Interviewer: The target is the core-binding domain of the tyrosine recombinase XerC from Pediococcus pentosaceus: MELISLFKQYLTVERQYSEKTVTAYLEDIDAFQKFLTDTGDKTDLLLVDRFDVNVYMSYLFDRHLARTSISRKVSALRSFYRFLV

The starting design is an antibody Fv, numbered sequentially along each chain: VH: EVQLVESGGGLVQPGGSLRLSCAASGFTFSLDDMNWVRQAPGKGLEWVGEIKNKYADGTTHYAESVKGRFTISRDDSKNSLYLQMNSLKTEDTAVYYCAREVYELLAYGFGEPVEAPWGQGTTVTVSS VL: DIVMTQTPLSLSVTPGQPASISCKSSQSLSLRSWGNELNWVLQKPGQSPQRLIYEASNRDSGVPDRFSGSGSGTDFTLKISRVEAEDVGVYYCMQVLKLLTFGQGTKLEIK

The two are predicted to dock like this:
């Protein structure tokens, strides 16, 4: 089963998040994966290093997104990596 | 300046109830997870529970010692965190602190202080 | 549950001398590339706890540079290069990976 599908199941069943929150978190993970592909040709979320994280954080702040949007995106990513532990 | 102020402590008999409050200021309360931590007299720090921010649906988690008896809630419009304590036991006697869960990389990006101060605490004494 | 084990539980140190406190976790605290989810907290006598170190090695604002944190995975250390009288209190390590758990505390006293 794909990691993203397992994460969706984790959020829905174990964490019992609302459908709206689950959808937003999955979109946030997809956006991160797309960023890694676009900037570094990296698609394996298990191979992300600290440099990749720092670059993505800089990218998010450079886009002038609302603070709530950036906070949600970061929360989604941290939740994903907690799920992988 | 980040500040957390606990209130609502007092003397209560076993089996009684008490509601604690935590007033938050100096940060965007609705974006942060919050925790309750307690310290029995002469003992170490003990986690009581957490409440996640609204982007994690405000989900709560509790230590086994309080599960079913304590309820954490928050009101983001009032920058306030609450702990409803029911069926109190003498073992619940402690100073209760609220604590901000801050992710420092995010706070740095917003240009905010990364400090996560603890409040002064509020004392709960459960005694017959 | 992640168990946090601190050693020693008590330290008596001559002012100006170094001190070292070990913290071991029952599980790795590595959130992969997002850092080690380990904080150090000091509770001075009669005061509320205050955070000293976050993510294993980053000093909080206003914390003197004589405090340093190190380690990763399951083994973490807090060092004080030169202990001062104001450093007395109980030091806790605290994991923030899965919920929160504290070590037992290390009481630091001045000889």
């Amino acid at each position: 089963m794909e990691l993203i599908s397992l994460f969706k199941q984790y959020l829905t069943v174990e964490r019992q998040y609302s459908e709206k929150t689950v959808t937003a978190y999955l979109e946030d993970i997809d956006a991160f994966q797309k960023f890694l592909t676009d900037t570094g040709d990296k698609t394996d979320l298990l191979l992300v290093d600290r440099f990749d994280v720092n670059v993505y954080m800089s990218y998010l702040f450079d886009r002038h997104l609302a603070r709530t949007s950036i906070s949600r995106k970061v929360s989604a990513l941290r939740s994903f990596y907690r799920f992988l532990v | 300046e980040v500040q957390l102020v606990e209130s609502g402590g007092g003397l209560v008999q076993p089996g009684g109830s008490l509601r604690l409050s935590c007033a938050a200021s100096g940060f965007t309360f609705s974006l942060d997870d919050m925790n309750w931590v307690r310290q029995a007299p002469g003992k170490g720090l003990e986690w009581v529970g957490e409440i996640k921010n609204k982007y994690a649906d405000g989900t709560t988690h509790y230590a086994e010692s309080v599960k079913g008896r304590f309820t954490i809630s928050r009101d983001d419009s009032k920058n306030s965190l609450y702990l409803q304590m029911n069926s109190l036991k003498t073992e619940d006697t402690a100073v209760y602190y609220c604590a901000r869960e801050v992710y420092e990389l995010l706070a740095y990006g917003f240009g905010e202080p990364v400090e996560a101060p603890w409040g002064q605490g509020t004392t709960v004494t459960v005694s017959s | 549950d992640i168990v946090m084990t601190q050693t020693p539980l008590s330290l008596s140190v001559t002012p100006g001398q170094p001190a070292s406190i070990s913290c071991k976790s029952s599980q790795s605290l590595s959130l992969r590339s997002w850092g080690n989810e380990l904080n150090w907290v000091l509770q001075k006598p009669g005061q509320s706890p205050q955070r000293l170190i976050y993510e294993a090695s980053n000093r909080d604002s206003g914390v003197p540079d004589r405090f340093s944190g190190s380690g990763s995975g399951t083994d973490f250390t807090l060092k004080i290069s030169r202990v001062e009288a104001e450093d007395v209190g109980v030091y806790y390590c605290m994991q923030v990976l899965k919920l929160l758990t504290f070590g037992q505390g290390t009481k630091l006293e001045i000889k």

How does it sit?

Designer: It lies across a mostly helical surface. VH CDR-H2 meets the target around Tyr17 and Thr21, CDR-H3 covers target Met57, Phe61 and Val74, and the VL loops reach target Val53, Tyr81 and Arg82. All structures and effects here are computed predictions, and real binding may differ.

Interviewer: What does VL leucine 97 to serine do?

Designer: The leucine rests against target Val85, and its backbone hydrogen-bonds to target Arg82. Predicted affinity is lower with serine. The mutant has no reliable pose, so lost nonpolar contact is only a plausible reason.

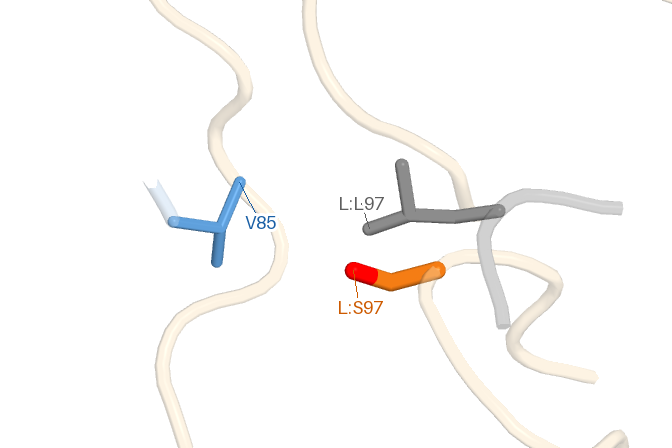
VL leucine 97 to serine beside target Val85, with the old side chain gray, the new one orange and the target blue. In every panel, a dashed line is a polar contact in that particular model; the text goes by what most predictions agree on, which may be fewer bonds.

Interviewer: And VL tryptophan 34 to valine?

Designer: The tryptophan lies against target Val53, Leu77, Arg78 and Tyr81. The modelled interaction gets weaker. The new contacts are uncertain, but valine may be too short to span that patch.

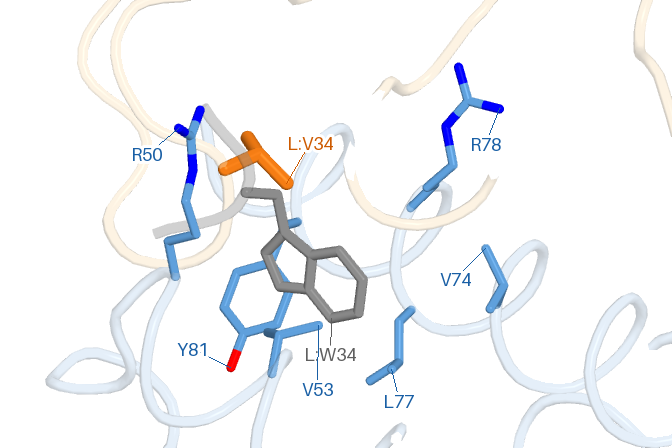
VL tryptophan 34 to valine, with target Val53, Leu77, Arg78 and Tyr81.

Interviewer: What about VL tryptophan 34 to tyrosine, on that same patch?

Designer: The predicted effect is negative, and no dependable pose emerges. Tyrosine is still aromatic, but its hydroxyl may be poorly suited to these largely nonpolar surroundings.

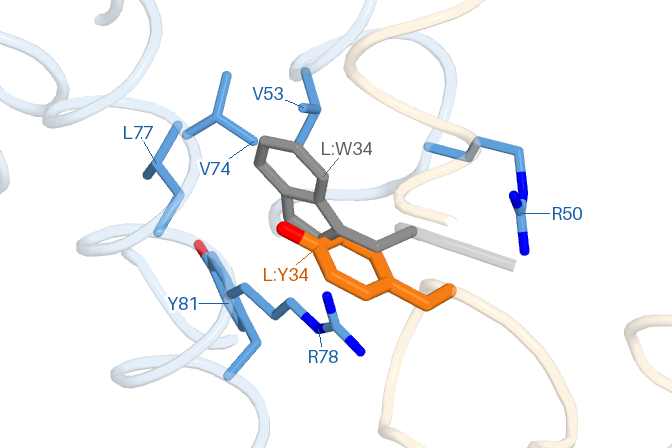
VL tryptophan 34 to tyrosine, with target Val53, Leu77, Arg78 and Tyr81.

Interviewer: One mutant combines VH glutamate 101 to aspartate, VH glycine 109 to isoleucine and VL glycine 35 to glutamate. How does it fare?

Designer: The original residues only graze target Arg82, Phe61 and Arg50, respectively. Together the swaps lower predicted affinity. With three changes and an uncertain structure, none can be singled out.

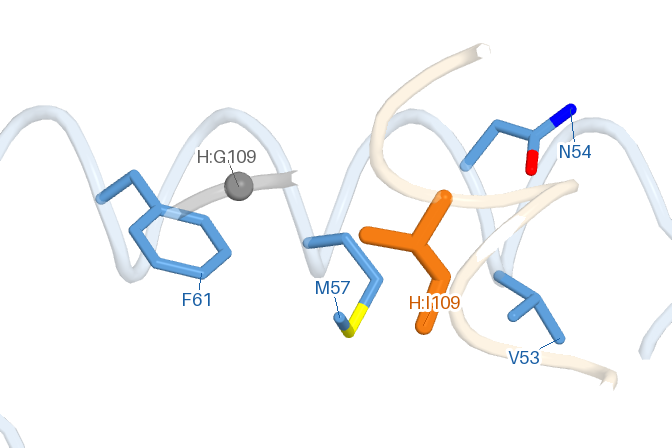
VH glycine 109 to isoleucine, laid onto the earlier design's pose, near target Met57 and Phe61.

Interviewer: What happens with VH aspartate 57 to asparagine?

Designer: The aspartate hydrogen-bonds to target Ser18 and Thr21, and to the Ser18 backbone. The swap weakens the modelled interaction and leaves the pose unclear. A charged carboxylate probably accepts those bonds better than a neutral amide.

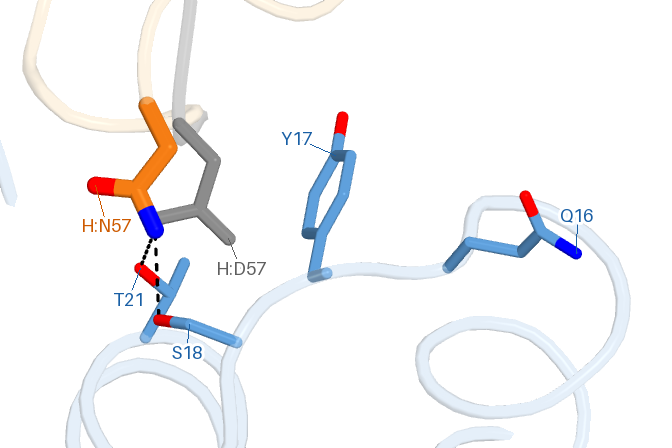
VH aspartate 57 to asparagine, with target Tyr17, Ser18 and Thr21.

Interviewer: And VL serine 33 to phenylalanine?

Designer: The serine hydrogen-bonds to the backbone of target Val48 and sits against Asp49 and Arg50. Predicted affinity drops. The mutant cannot be placed reliably, but a ring may crowd this stretch of the target.

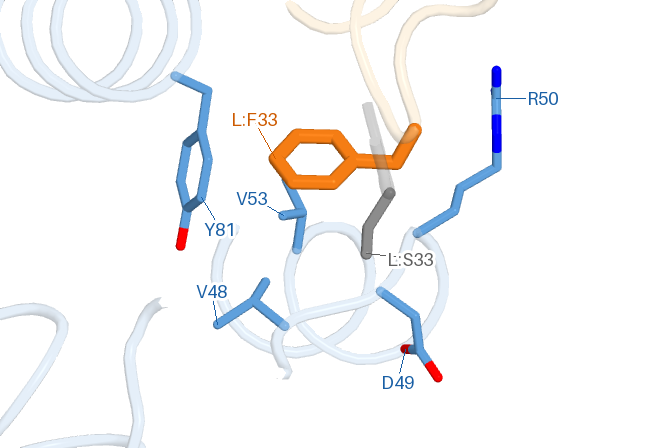
VL serine 33 to phenylalanine, with target Val48, Asp49 and Arg50.

Interviewer: How about VL valine 96 to isoleucine?

Designer: The valine just brushes target Arg82. Predicted affinity is about the same. Isoleucine makes equally little contact, which may explain why, and the swap is not kept.

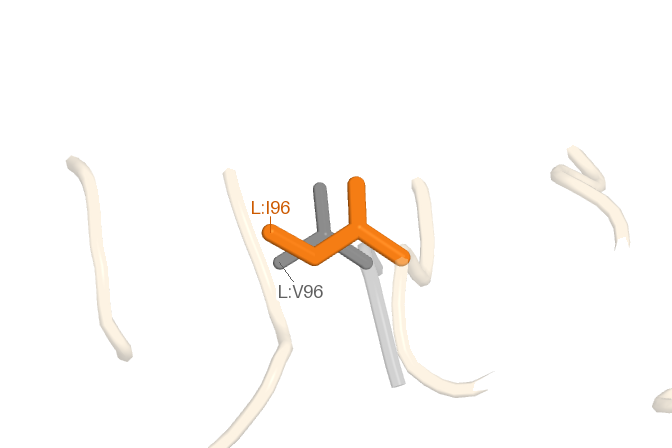
VL valine 96 to isoleucine, with no target residue close enough to be drawn.

Interviewer: What does VL serine 33 to lysine do?

Designer: It replaces the same serine lying along target Val48 to Arg50, and the predicted effect is negative. There is no trustworthy pose. Bulk may again be the problem, perhaps along with a positive charge near target Arg50.

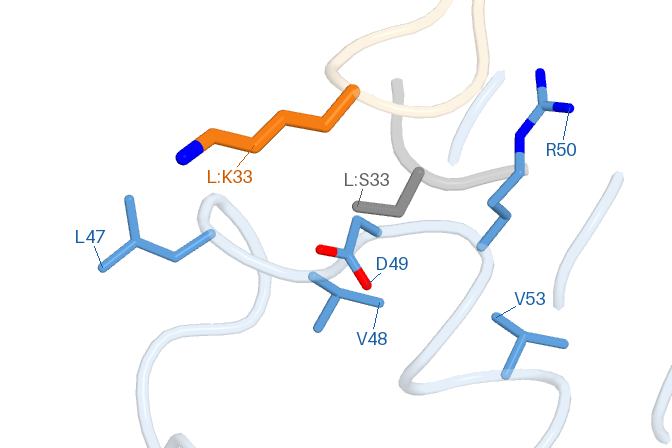
VL serine 33 to lysine, with target Val48, Asp49 and Arg50.

Interviewer: And VH lysine 52 to glutamate?

Designer: The lysine sits near target Arg82, which is also positive. The modelled interaction gets stronger, making this mutant the running best. VH Glu52 forms a salt bridge with target Arg15 and a hydrogen bond to Tyr17. Reversing the charge likely trades repulsion for attraction on this arginine-rich surface.

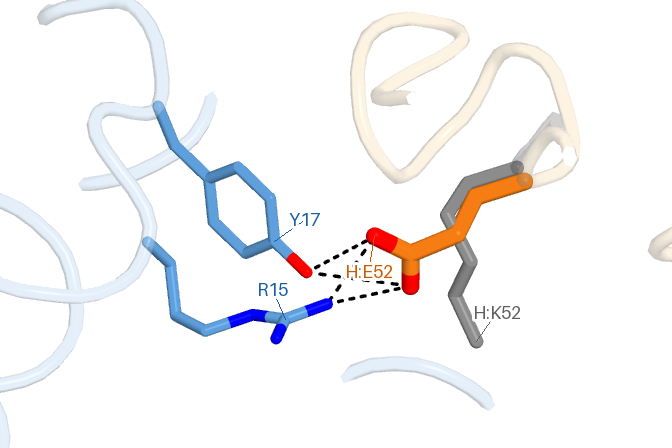
VH lysine 52 to glutamate, with target Arg15 and Tyr17.

Interviewer: With that carried forward, what about VH glycine 109 to phenylalanine?

Designer: The glycine hardly reaches target Phe61. The predicted effect is neutral, so glycine stays. The ring contacts target Met57, Ser58 and Phe61, and VH Glu101 gains a salt bridge to target Arg78. However, VH Leu105 leaves target Met57, and hydrogen bonds to target Arg67 and Val48 disappear. Gains and losses may cancel.

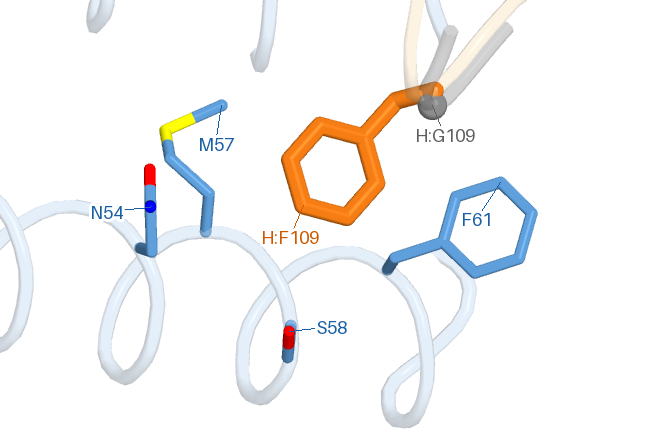
VH glycine 109 to phenylalanine, with target Met57, Ser58 and Phe61.

Interviewer: And VH leucine 105 to tryptophan?

Designer: The leucine leans on target Met57. Predicted affinity is essentially unchanged, and the swap is set aside. Tryptophan instead meets target Arg50, Val53 and Tyr81. Elsewhere, salt bridges form to target Arg82, while VH Tyr55 loses target Thr68 and VH Tyr103 loses target Val74. The interface seems to rearrange without net benefit.

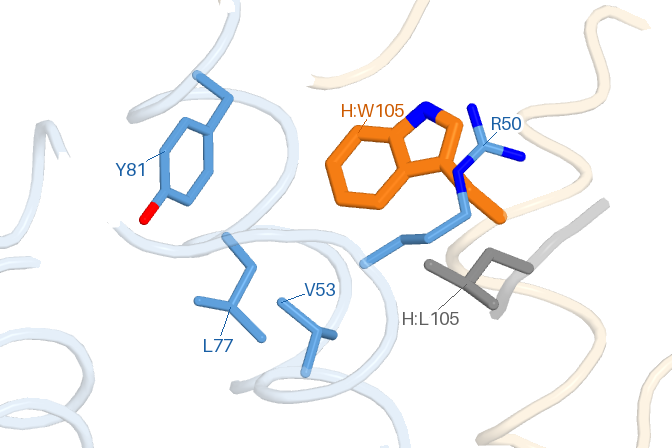
VH leucine 105 to tryptophan, with the old binder laid onto the new pose, near target Arg50, Val53 and Tyr81.

Interviewer: What about VH glycine 109 to alanine, at the fringe of target Phe61?

Designer: The modelled interaction holds steady, and the running best stands. Alanine picks up target Met57 as VH Leu105 lets go of it, and some packing on target Thr68 and Val74 is lost. This looks like another even exchange.

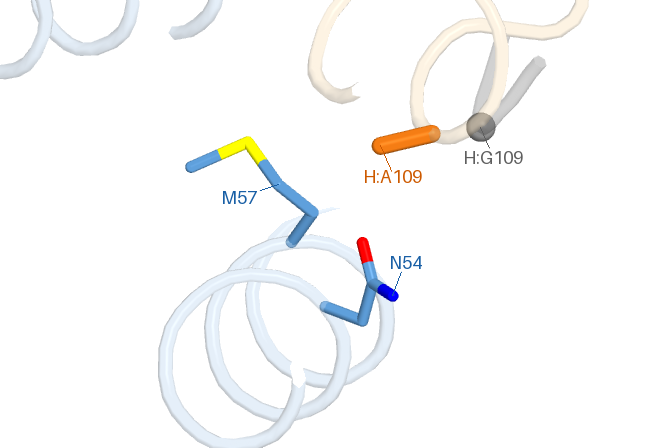
VH glycine 109 to alanine, with the old binder laid onto the new pose, near target Asn54 and Met57.

Interviewer: How does VL serine 33 to glycine fare?

Designer: In the running best, the serine hydrogen-bonds to the backbones of target Val48 and Asp49, and through its own backbone to Arg50. Predicted affinity is higher, so the swap is kept. Glycine only skims those residues, but VL Arg32 now reaches target Leu46, and VL Trp34 reaches target Val74. A smaller, more flexible residue may let its neighbours settle in, which also fits the phenylalanine and lysine results.

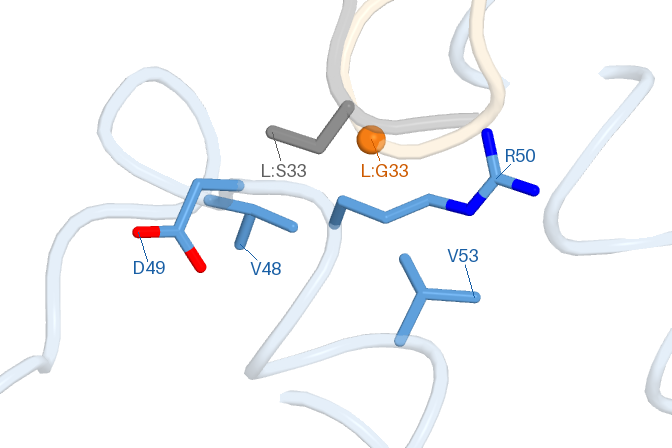
VL serine 33 to glycine, with target Val48, Asp49, Arg50 and Val53.

Interviewer: And VL tryptophan 34 to phenylalanine?

Designer: The tryptophan now touches target Val53, Val74, Leu77, Arg78 and Tyr81, with a backbone hydrogen bond to Arg50. The predicted effect is positive, and this becomes the running best. Phenylalanine keeps target Val53, Leu77 and Arg78, while VL Arg32 gains packing against target Val48. A compact, nonpolar ring may fit more comfortably. The tyrosine mutant still has VL Ser33, though, so comparing the two does not isolate the hydroxyl.

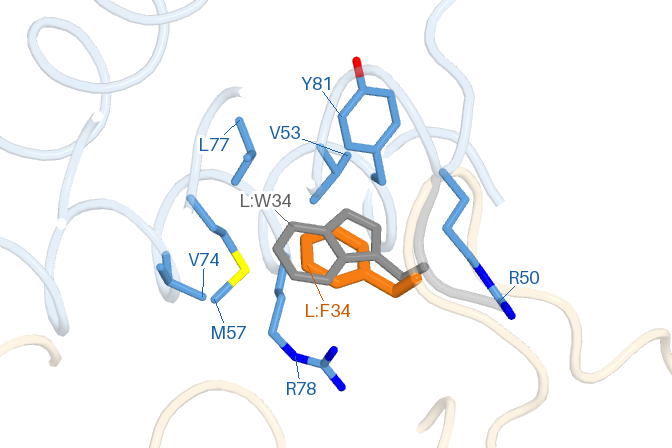
VL tryptophan 34 to phenylalanine, with target Val53, Leu77, Arg78 and Tyr81.

Interviewer: What comes of combining VH tyrosine 103 to aspartate, VH glycine 109 to phenylalanine and VL serine 30 to phenylalanine?

Designer: The tyrosine contacts target Met57, Val74 and Arg78, the glycine grazes Phe61, and the serine has no consistent partner. The modelled interaction gets stronger, and all three swaps join the running best.

VH Asp103 forms a salt bridge with target Arg78, VH Phe109 covers target Met57 and Ser58, and VL Phe30 scarcely meets target Val85. VH Leu106 also trades target Met57 for Ile70. The new charge pair is a plausible contributor, but no swap can take the credit, and VH Phe109 alone is neutral in the earlier background.

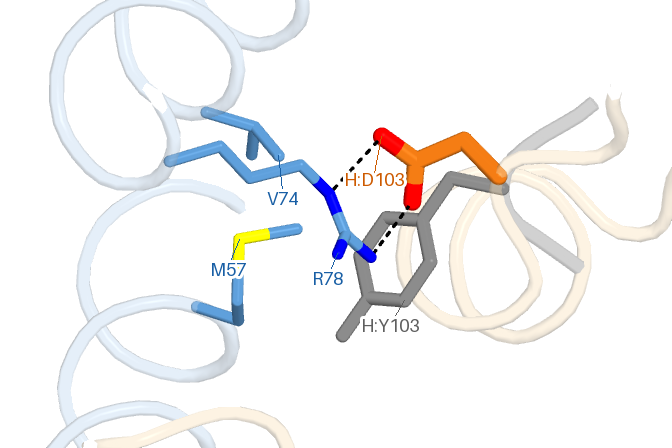
VH tyrosine 103 to aspartate, with target Met57, Val74 and Arg78.

Interviewer: What about VL phenylalanine 34 to valine?

Designer: The ring sits against target Val53, Leu77 and Arg78. Predicted affinity is lower with valine. It keeps target Arg78 and the backbone hydrogen bond to Arg50, but loses Val53 and Leu77, and VH Leu105 slips off target Met57. Being hydrophobic is apparently not enough without the reach.

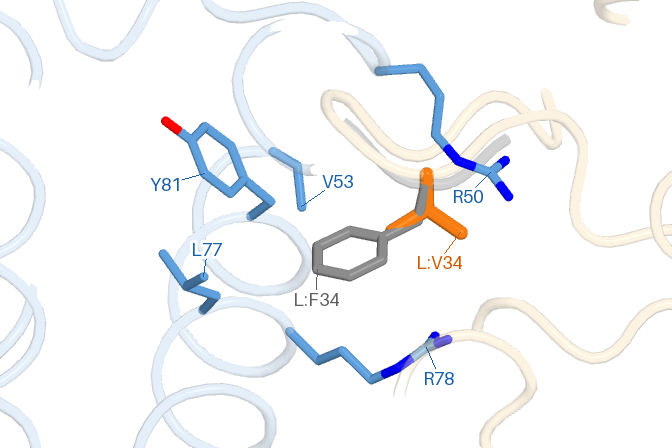
VL phenylalanine 34 to valine, with target Arg50, Val53, Leu77 and Arg78.

Interviewer: And VL arginine 32 to valine?

Designer: The arginine hydrogen-bonds to the backbones of target Leu46 and Val48 and lies against both, as well as Tyr81. The modelled interaction weakens. Valine still touches target Val48 and Tyr81, but loses Leu46 and the hydrogen bonds. The position seems to need a long side chain that donates to backbone carbonyls.

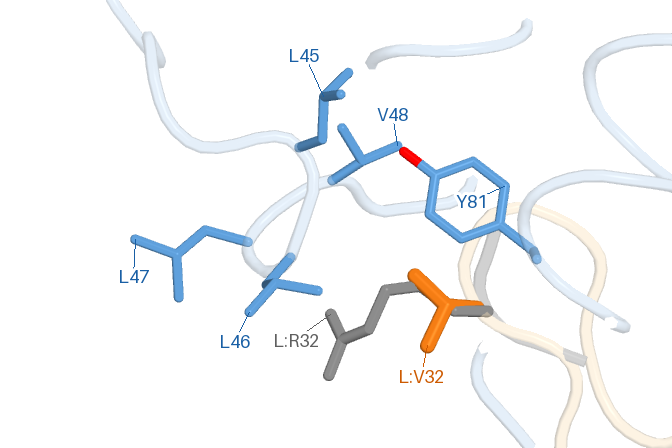
VL arginine 32 to valine, with target Leu46, Val48 and Tyr81.

Interviewer: What does VL phenylalanine 34 to glutamine do?

Designer: It replaces the ring resting on target Val53, Leu77 and Arg78, and the predicted effect is negative. Glutamine adds a hydrogen bond to target Arg78 but gives up Val53 and Leu77. That bond probably cannot repay the lost nonpolar packing, even with a new salt bridge from VH Glu101 to target Arg82.

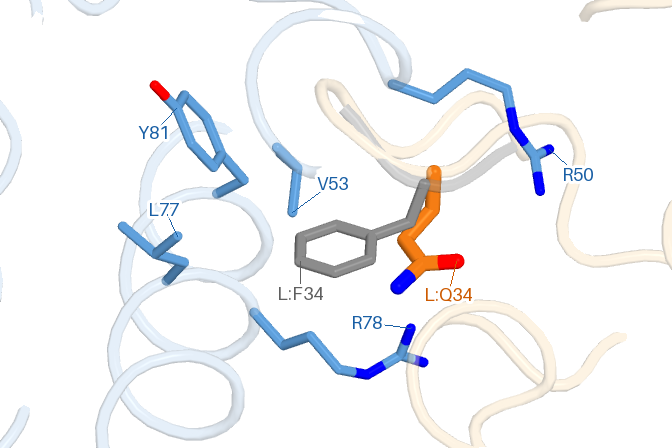
VL phenylalanine 34 to glutamine, with target Val53, Leu77 and Arg78.

Interviewer: Which design comes out best overall?

Designer: The one with VH Glu52, Asp103 and Phe109, and VL Phe30, Gly33 and Phe34. Its predicted affinity is far higher than the starting design's, and its interface is modelled with confidence.

Its sequence is: VH: EVQLVESGGGLVQPGGSLRLSCAASGFTFSLDDMNWVRQAPGKGLEWVGEIENKYADGTTHYAESVKGRFTISRDDSKNSLYLQMNSLKTEDTAVYYCAREVDELLAYFFGEPVEAPWGQGTTVTVSS VL: DIVMTQTPLSLSVTPGQPASISCKSSQSLFLRGFGNELNWVLQKPGQSPQRLIYEASNRDSGVPDRFSGSGSGTDFTLKISRVEAEDVGVYYCMQVLKLLTFGQGTKLEIK

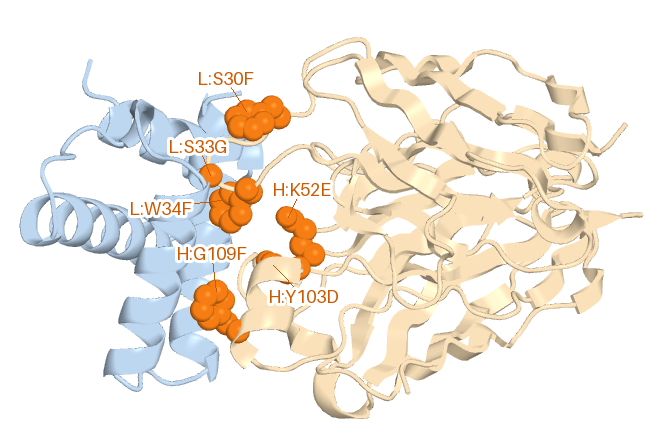
The whole final complex, with the target pale blue, the binder pale orange and the side chains that differ from the start as orange spheres.

Interviewer: So what does this target want from a binder?

Designer: The predictions favor acidic side chains facing its arginines: VH Glu52 with target Arg15, VH Asp103 with target Arg78, VH Glu112 with target Arg67, and VL Glu55 with target Arg50. They also prefer aspartate to asparagine at VH 57, beside target Ser18 and Thr21. Positive charge has a place at VL Arg32, where it bonds to the target's backbone.

Along the helices they favor nonpolar packing. VH Leu105, Leu106 and Phe110 cover target Met57, Phe61, Ile70 and Val74, and a phenyl ring at VL 34 reaches target Val53 and Leu77. Glycine is favored at VL 33, and leucine over serine at VL 97.

They argue against bulk at VL 33, short or polar side chains at VL 34, valine at VL 32 and lysine at VH 52. Enlarging VH 105 or VH 109 alone brings no predicted gain, apparently because the new contacts displace existing ones.